The target is 40S ribosomal protein S12 from Spiruromorpha, possibly a single domain of it: MEAGGDETQVQVPPAETTAAAADEKLDVKTALRRALKSAIVMDGVAKGLHEAAKALDKRQAYFCVLAENCDEPMYAKLVEALCSEHQIPLIRIKDKKQLGEWIGLCKYDKEGKARKVVGCSCVVVRDYGQDDAARAFLQEYFDSQKKS

The starting design is a 93-residue minibinder: NSIRDELFEFLEELERAKRRSSRRLRRIIRIMIRLFKELIGEFERGEISDEEIEREMRFFRKILKELVEDDYEEQLEDEDDDSDDERFRRYRR

Here is the predicted structure of the unmutated complex.
């Protein structure tokens, strides 16, 4: 809520935890999770190396996600080289099981908790879907990384 | 040695696949060749074991096979651009 930033920055929240919620700011991990969820709804995620490479070759990719705990060293090197060759932004995350859960490679129990998660080492997003805030955050994040 | 011979035979296979591939796939195979040459170098310097290099070669071979098969199917679809419904893969039979 940027409107309250200059004259009424004295906010209501005596509860310190809710103050963080009232000034919620996306970070890379949260924006990524939301963007992946939004993309899945649009069937806009290529899962695994084969589909990812196809999407990159067809220039249908907005960005790629690579899990750092991939069991195959050459898998990661190939994904990194493909992204570099096609000039596609790459985000790394620590856990392939978390990536698998975020893109729905799991079963859900009656309470909605993910079960039997299959790890996924690489995805490419072809369609951001409808989460404009997550999209905008990630696009700005990638723009800030382009000089590296 | 036998493993070294297999490595160079696969490198030749990658080069042949590159020459036969569409422009789209050729870039990917070029990257695979660069990485595989690096892997051969690591093996020759003793930095990875026989078991490791054999596992990596199987990985590259699997990926190459999948990419080449997909590329061939796409080339056929491009040449037969009105056939998504019925004339998908007649050559399979």
């Amino acid at each position: 809520m940027e409107a309250g930033g200059d004259e009424t920055q004295v906010q209501v929240p005596p509860a310190e935890t809710t103050a963080a919620a009232a000034d919620e700011k996306l970070d890379v991990k949260t924006a990524l999770r939301r963007a992946l969820k939004s993309a899945i709804v649009m069937d806009g995620v290529a899962k695994g190396l084969h589909e990812a490479a196809k999407a990159l070759d067809k220039r249908q990719a907005y960005f790629c996600v690579l899990a750092e705990n991939c069991d195959e060293p050459m898998y990661a090197k190939l994904v990194e080289a493909l992204c570099s060759e096609h000039q596609i932004p790459l985000i790394r995350i620590k856990d392939k099981k978390q990536l698998g859960e975020w893109i729905g490679l799991c079963k859900y129990d009656k309470e909605g908790k993910a079960r039997k998660v299959v790890g996924c080492s690489c995805v490419v997003v072809r369609d951001y879907g409808q989460d404009d805030a997550a999209r905008a955050f990630l696009q700005e994040y990638f723009d800030s990384q382009k000089k590296s | 040695n036998s493993i070294r011979d297999e490595l160079f035979e696969f490198l030749e296979e990658l080069e042949r696949a590159k020459r036969r591939s569409s422009r789209r796939l050729r870039r990917i195979i070029r990257i695979m060749i660069r990485l595989f040459k690096e892997l051969i170098g690591e093996f020759e310097r003793g930095e990875i074991s026989d078991e490791e290099i054999e596992r990596e070669m199987r990985f590259f071979r699997k990926i190459l096979k999948e990419l080449v098969e997909d590329d061939y199917e796409e080339q056929l679809e491009d040449e037969d651009d009105d056939s998504d419904d019925e004339r998908f893969r007649r050559y399979r039979r």

The site is mostly helical. The target offers a hydrophobic patch made of L49, A53, M74, Y75, L78, A81 and L82, bordered by H50 and charged residues including K54, D57, K58, E72 and E85. Binder helix 2 lays I28, I31 and L35 across one side, while helix 3 brings F59, F60 and I63 to the other and reaches the target's K54 with D70 and E74.

All structures here, and all verdicts on whether binding rises, falls or holds, come from computation rather than experiment. Each round makes one or more swaps in the parent, the best binder so far.

## Round 1: R24H

The binder's R24, on helix 2, lies against the target's D57. With histidine there, the design is expected to be a stronger binder and becomes the parent.

H24 spreads over the target's K54, D57 and K58, and the binder's R27 now forms a salt bridge with D57, although its D70 loses the bridge to K54. A compact, largely neutral ring may sit more comfortably than arginine beside those lysines.

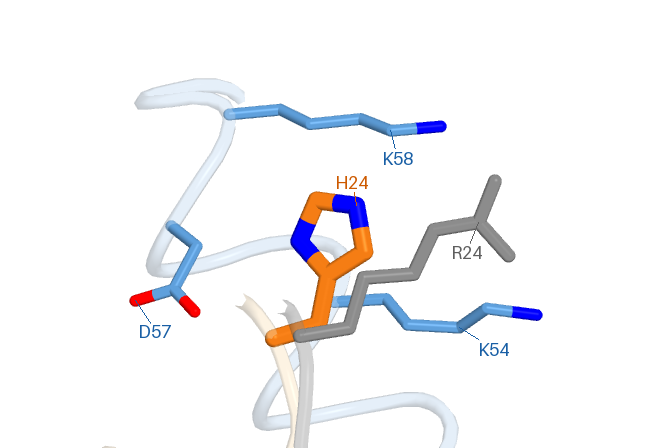
R24H beside the target's K54, D57 and K58, with the old side chain gray, the new one orange and target residues blue. Each close-up shows one of several predicted models, with close polar atoms joined by dashes; the description keeps to bonds found in a majority of the models.

## Round 2: D71E

D71, on binder helix 3, only grazes the target's H50. Lengthening it to glutamate leaves the ranking about level, and the parent stays.

E71 is just as peripheral, so the extra methylene apparently brings nothing useful within reach.

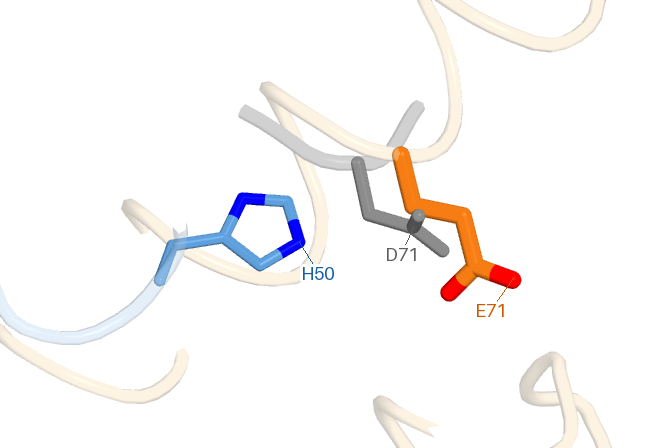
D71E near the target's H50.

## Round 3: L67N

Here asparagine replaces L67, a helix 3 leucine resting on the target's H50. Predicted binding is essentially unchanged, and the swap is not kept.

N67 merely brushes the target's L49 and H50. Elsewhere, binder H24 reaches A53 and binder R27 pairs with E85. Either the leucine contributes little or these new contacts make up for it.

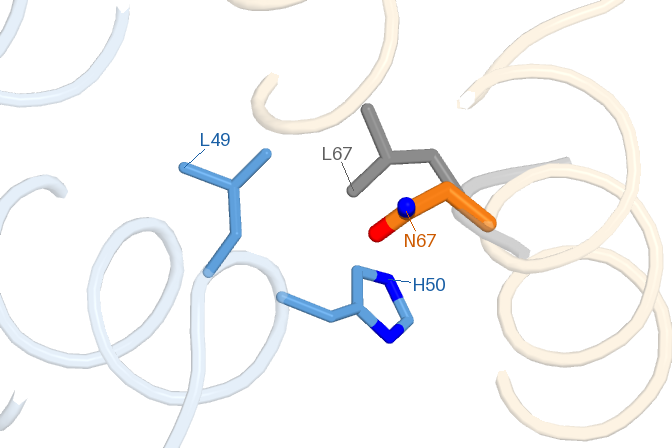
L67N with the target's L49 and H50.

## Round 4: R27K

The binder's R27 bridges to the target's D57 and leans on H86. The lysine version ranks alongside the parent and does not replace it.

K27 loses the bridge and hardly meets H86, while binder L67 picks up the target's L49. That salt bridge seems dispensable, at least while the position stays positive.

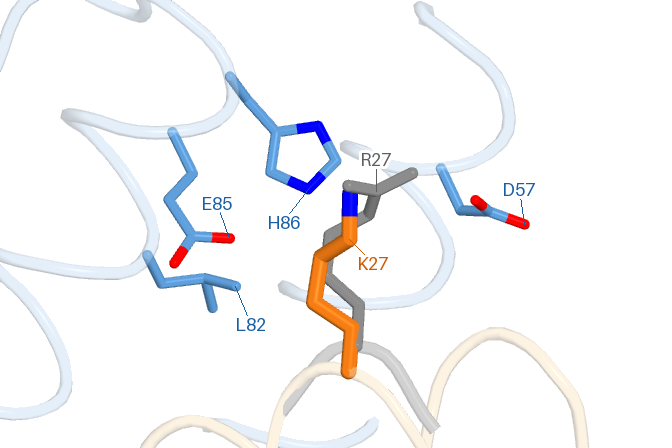
R27K among the target's D57, L82, E85 and H86.

## Round 5: H24Y and D70S

Binder H24 covers the target's K54, D57 and K58, and binder D70 sits on H50. Swapping them for tyrosine and serine makes no appreciable difference to the ranking, so the parent stands.

Y24 lies over the target's A53, K54 and D57, S70 is almost clear of H50, and binder R23 gains a bridge to D57. Another ring looks acceptable at 24, though the two swaps could be offsetting each other.

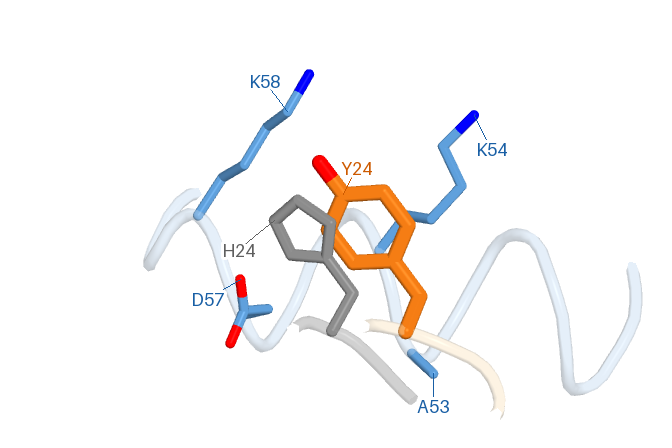
H24Y against the target's A53, K54, D57 and K58.

## Round 6: E56Y and F59I

On helix 3, the binder's E56 touches the target's M74, and its F59 nestles among E72, M74 and Y75. With tyrosine at 56 and isoleucine at 59, the design is expected to be a much weaker binder and is dropped.

The complex can no longer be modelled with confidence, so there are no new contacts to interpret. A branched isoleucine may fail to fill the ring's place, or tyrosine may crowd M74; the pair cannot be separated.

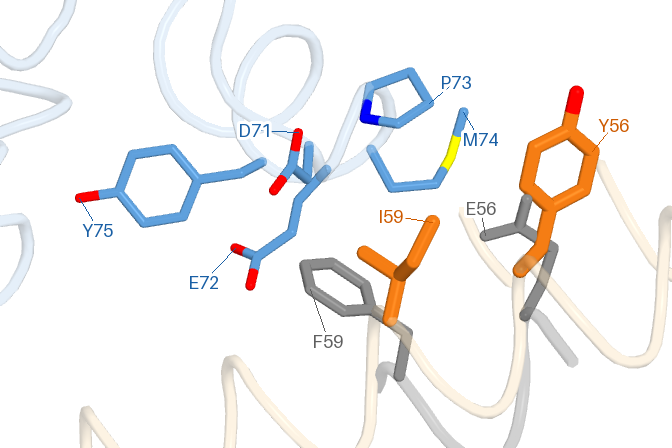
F59I and E56Y by the target's D71, E72, P73, M74 and Y75.

## Round 7: H24Q and R27A

Glutamine replaces binder H24, which spans the target's K54, D57 and K58, and alanine replaces R27, the partner of D57 and H86. This design ranks lower and is set aside.

Q24 holds only the target's K54, A27 makes no lasting contact, and binder E56 slips off M74. Since round 4 gave up the R27 bridge without penalty, the cost may come from leaving D57 at both positions at once, though either swap alone could be responsible.

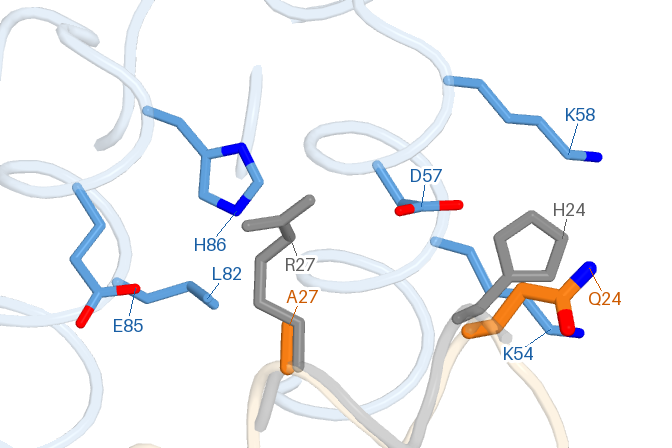
H24Q and R27A with the target's K54, D57, K58, L82, E85 and H86.

## Round 8: D71S

The binder's D71, at the fringe of the target's H50, now becomes serine. Expected binding holds steady, and the parent is retained.

S71 still only skims H50; binder L25 gains a contact there, while E56 loses the target's M74. Taken with round 2, this suggests that neither length nor charge matters much at 71.

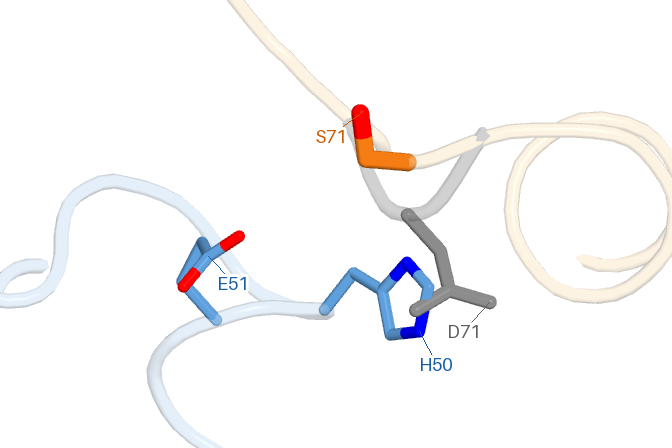
D71S near the target's H50 and E51.

## Round 9: I31M and F59M

Binder I31 sits among the target's L78, A81, L82 and E85, and binder F59 against E72, M74 and Y75. Making both methionine gives a design expected to be a weaker binder, which goes no further.

The pose shifts. M31 loses the target's L78, M59 keeps only E72, and binder E56 leaves M74, while binder I63 and L67 find Y75 and L49, respectively. A flexible chain plausibly covers M74 and Y75 less well than a flat ring, but M31 may share the blame.

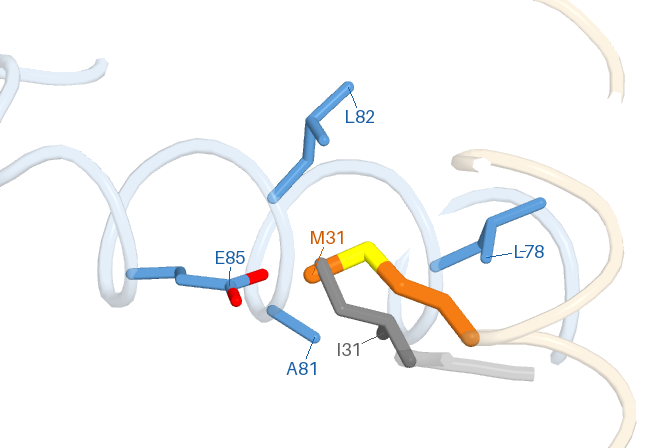
I31M facing the target's L78, A81, L82 and E85.

## Round 10: M32L

M32, on binder helix 2, rests on the target's L78. Leucine in its place ranks lower, so methionine stays.

L32 also meets L78, and the contacts do not explain the drop. Perhaps the unbranched side chain fits better here, or suits the binder's own core.

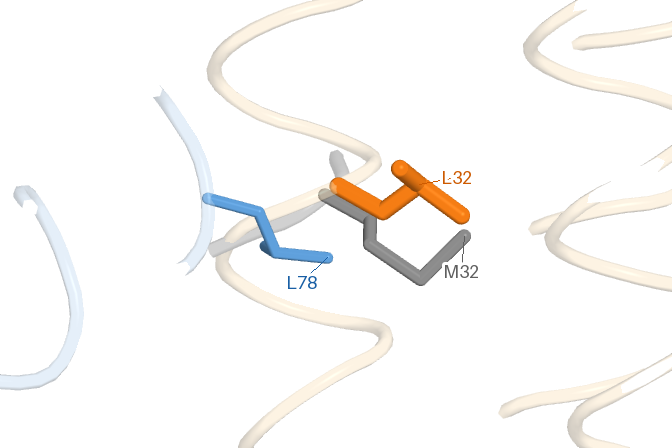
M32L next to the target's L78.

## Round 11: L67F

The binder's L67, lying on the target's H50, is swapped for phenylalanine. The result is expected to be a stronger binder and takes over as parent.

F67 covers both H50 and A53 of the target, and binder D70 now hydrogen-bonds to H50 and recovers its bridge to K54. With leucine and asparagine about equal here, the gain probably comes from the broad ring, which reaches further and may help seat this end of helix 3.

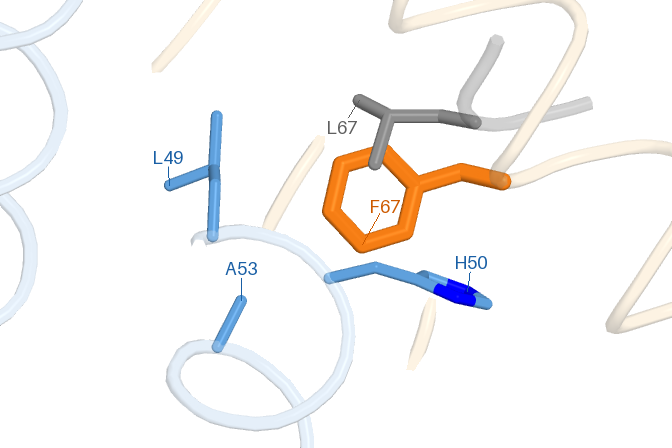
L67F with the target's L49, H50 and A53.

## Round 12: I31T and E56D

In this parent, binder I31 contacts the target's L82 and E85, while binder E56 touches M74 and lies close to the like-charged E72. With threonine and aspartate, the design ranks higher, and both swaps are carried forward.

T31 keeps those contacts and adds a hydrogen bond to E85; D56 remains on M74 and near E72. The binder's I28 gains the target's D57, R55 gains P73 and F59 gains L49, although R30 loses a bridge to E85. Threonine plausibly suits a spot where a leucine adjoins a carboxylate, but neither swap is tested alone.

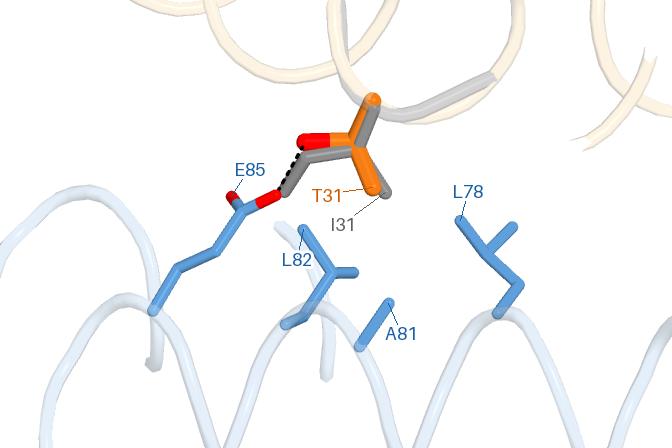
I31T against the target's L78, A81, L82 and E85.

## Round 13: D56N and R87F

Binder D56 touches the target's M74 near E72, whereas R87, on helix 4, has no persistent target contact. Changing them to asparagine and phenylalanine is expected to give a weaker binder, and neither is kept.

N56 stays on M74 without the charge repulsion, F87 remains off the interface, and binder L35 loses the target's K77. Relieving repulsion ought to help, so the contacts explain little; the distant swap may affect the binder's own fold.

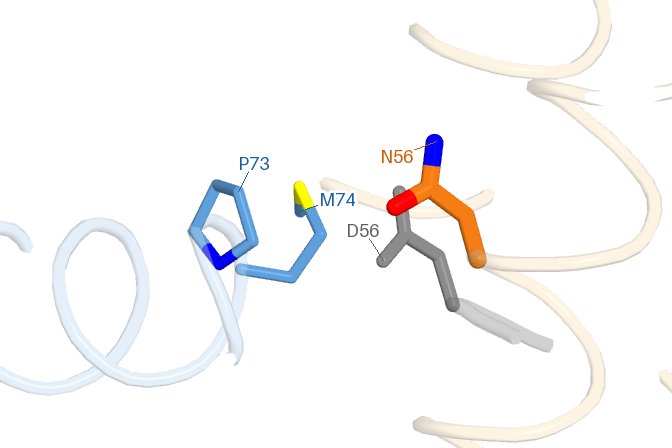
D56N beside the target's P73 and M74.

## Round 14: F59W and E86R

The binder's F59 now contacts the target's L49, E72, M74 and Y75, while its E86, on helix 4, makes no steady contact. Tryptophan and arginine at these positions rank about even with the parent, which remains in place.

W59 keeps the same partners and extends to the target's L78; R86 stays out of contact. There appears to be room for a larger ring, with no evident reward.

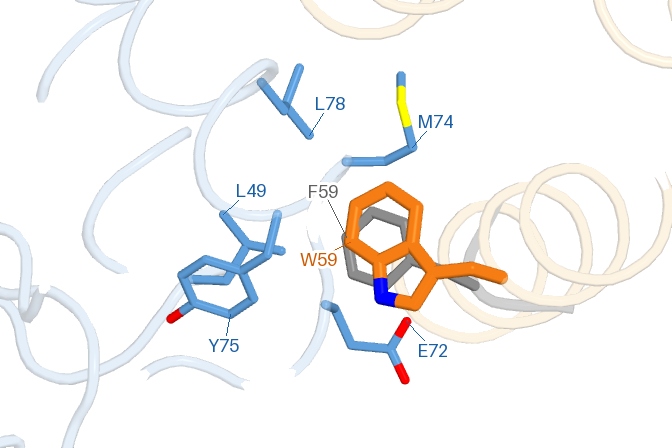
F59W among the target's L49, E72, M74, Y75 and L78.

## Round 15: I63E and D70Q

Binder I63 lies on the target's L49, and binder D70 touches H50 and bridges to K54. With glutamate at 63 and glutamine at 70, predicted binding is much the same, so the parent is unchanged.

E63 still meets L49 and hydrogen-bonds to H50, as does binder E66, while Q70 keeps H50 but loses the bridge. The binder's I28 also leaves D57, and its F59 leaves L49. The new polar contacts may roughly balance the losses.

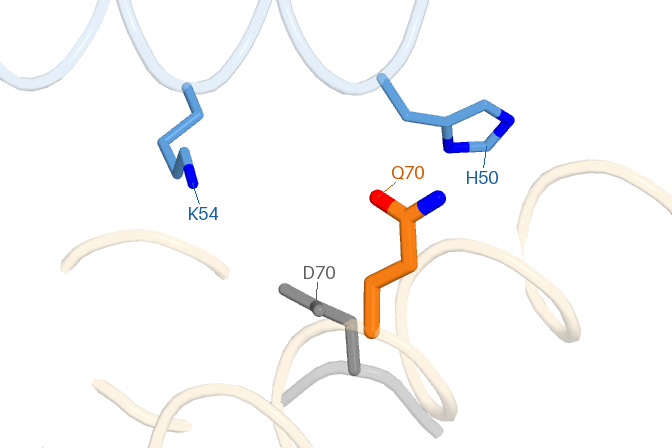
D70Q with the target's H50 and K54.

## The resulting design

The best design comes from round 12 and carries R24H, I31T, E56D and L67F: NSIRDELFEFLEELERAKRRSSRHLRRIIRTMIRLFKELIGEFERGEISDEEIERDMRFFRKILKEFVEDDYEEQLEDEDDDSDDERFRRYRR

It ranks far higher than the start, and its interface is predicted with confidence.

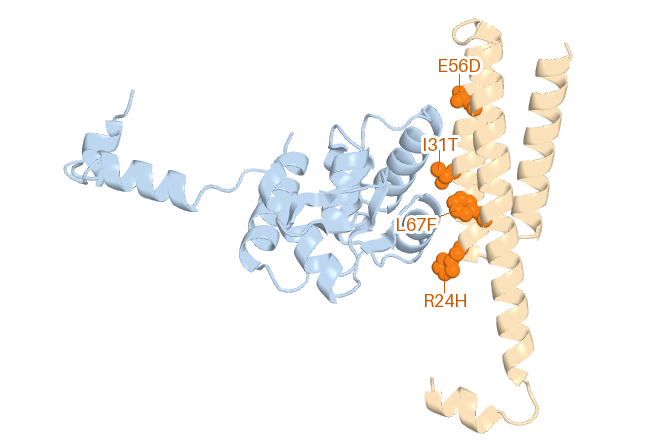
The whole final complex, with the target pale blue, the binder pale orange and side chains that differ from the start as orange spheres.

## What this target wants

The predictions favor two helices that cover the hydrophobic patch and meet its rim with polar groups. On binder helix 3, an aromatic ring at 59 lies over the target's M74 and Y75, supported by F60, and phenylalanine at 67 covers H50 and A53. On binder helix 2, I28 meets the target's A53, L35 meets L78 and A81, and methionine is preferred to leucine at 32, against L78.

At the rim, the models favor histidine over arginine at binder position 24, with tyrosine a possible alternative and a positive residue at 27 near the target's D57. Threonine at 31, hydrogen-bonded to the target's E85, is favored together with aspartate at 56. Binder D70 and E74 pair with the target's K54, though 70 seems tolerant, as do 63 and 71.

The changes to avoid, on these predictions, are M32L, stripping back 24 and 27 together, D56N combined with R87F, and giving up the ring at 59, although that last warning rests only on paired swaps.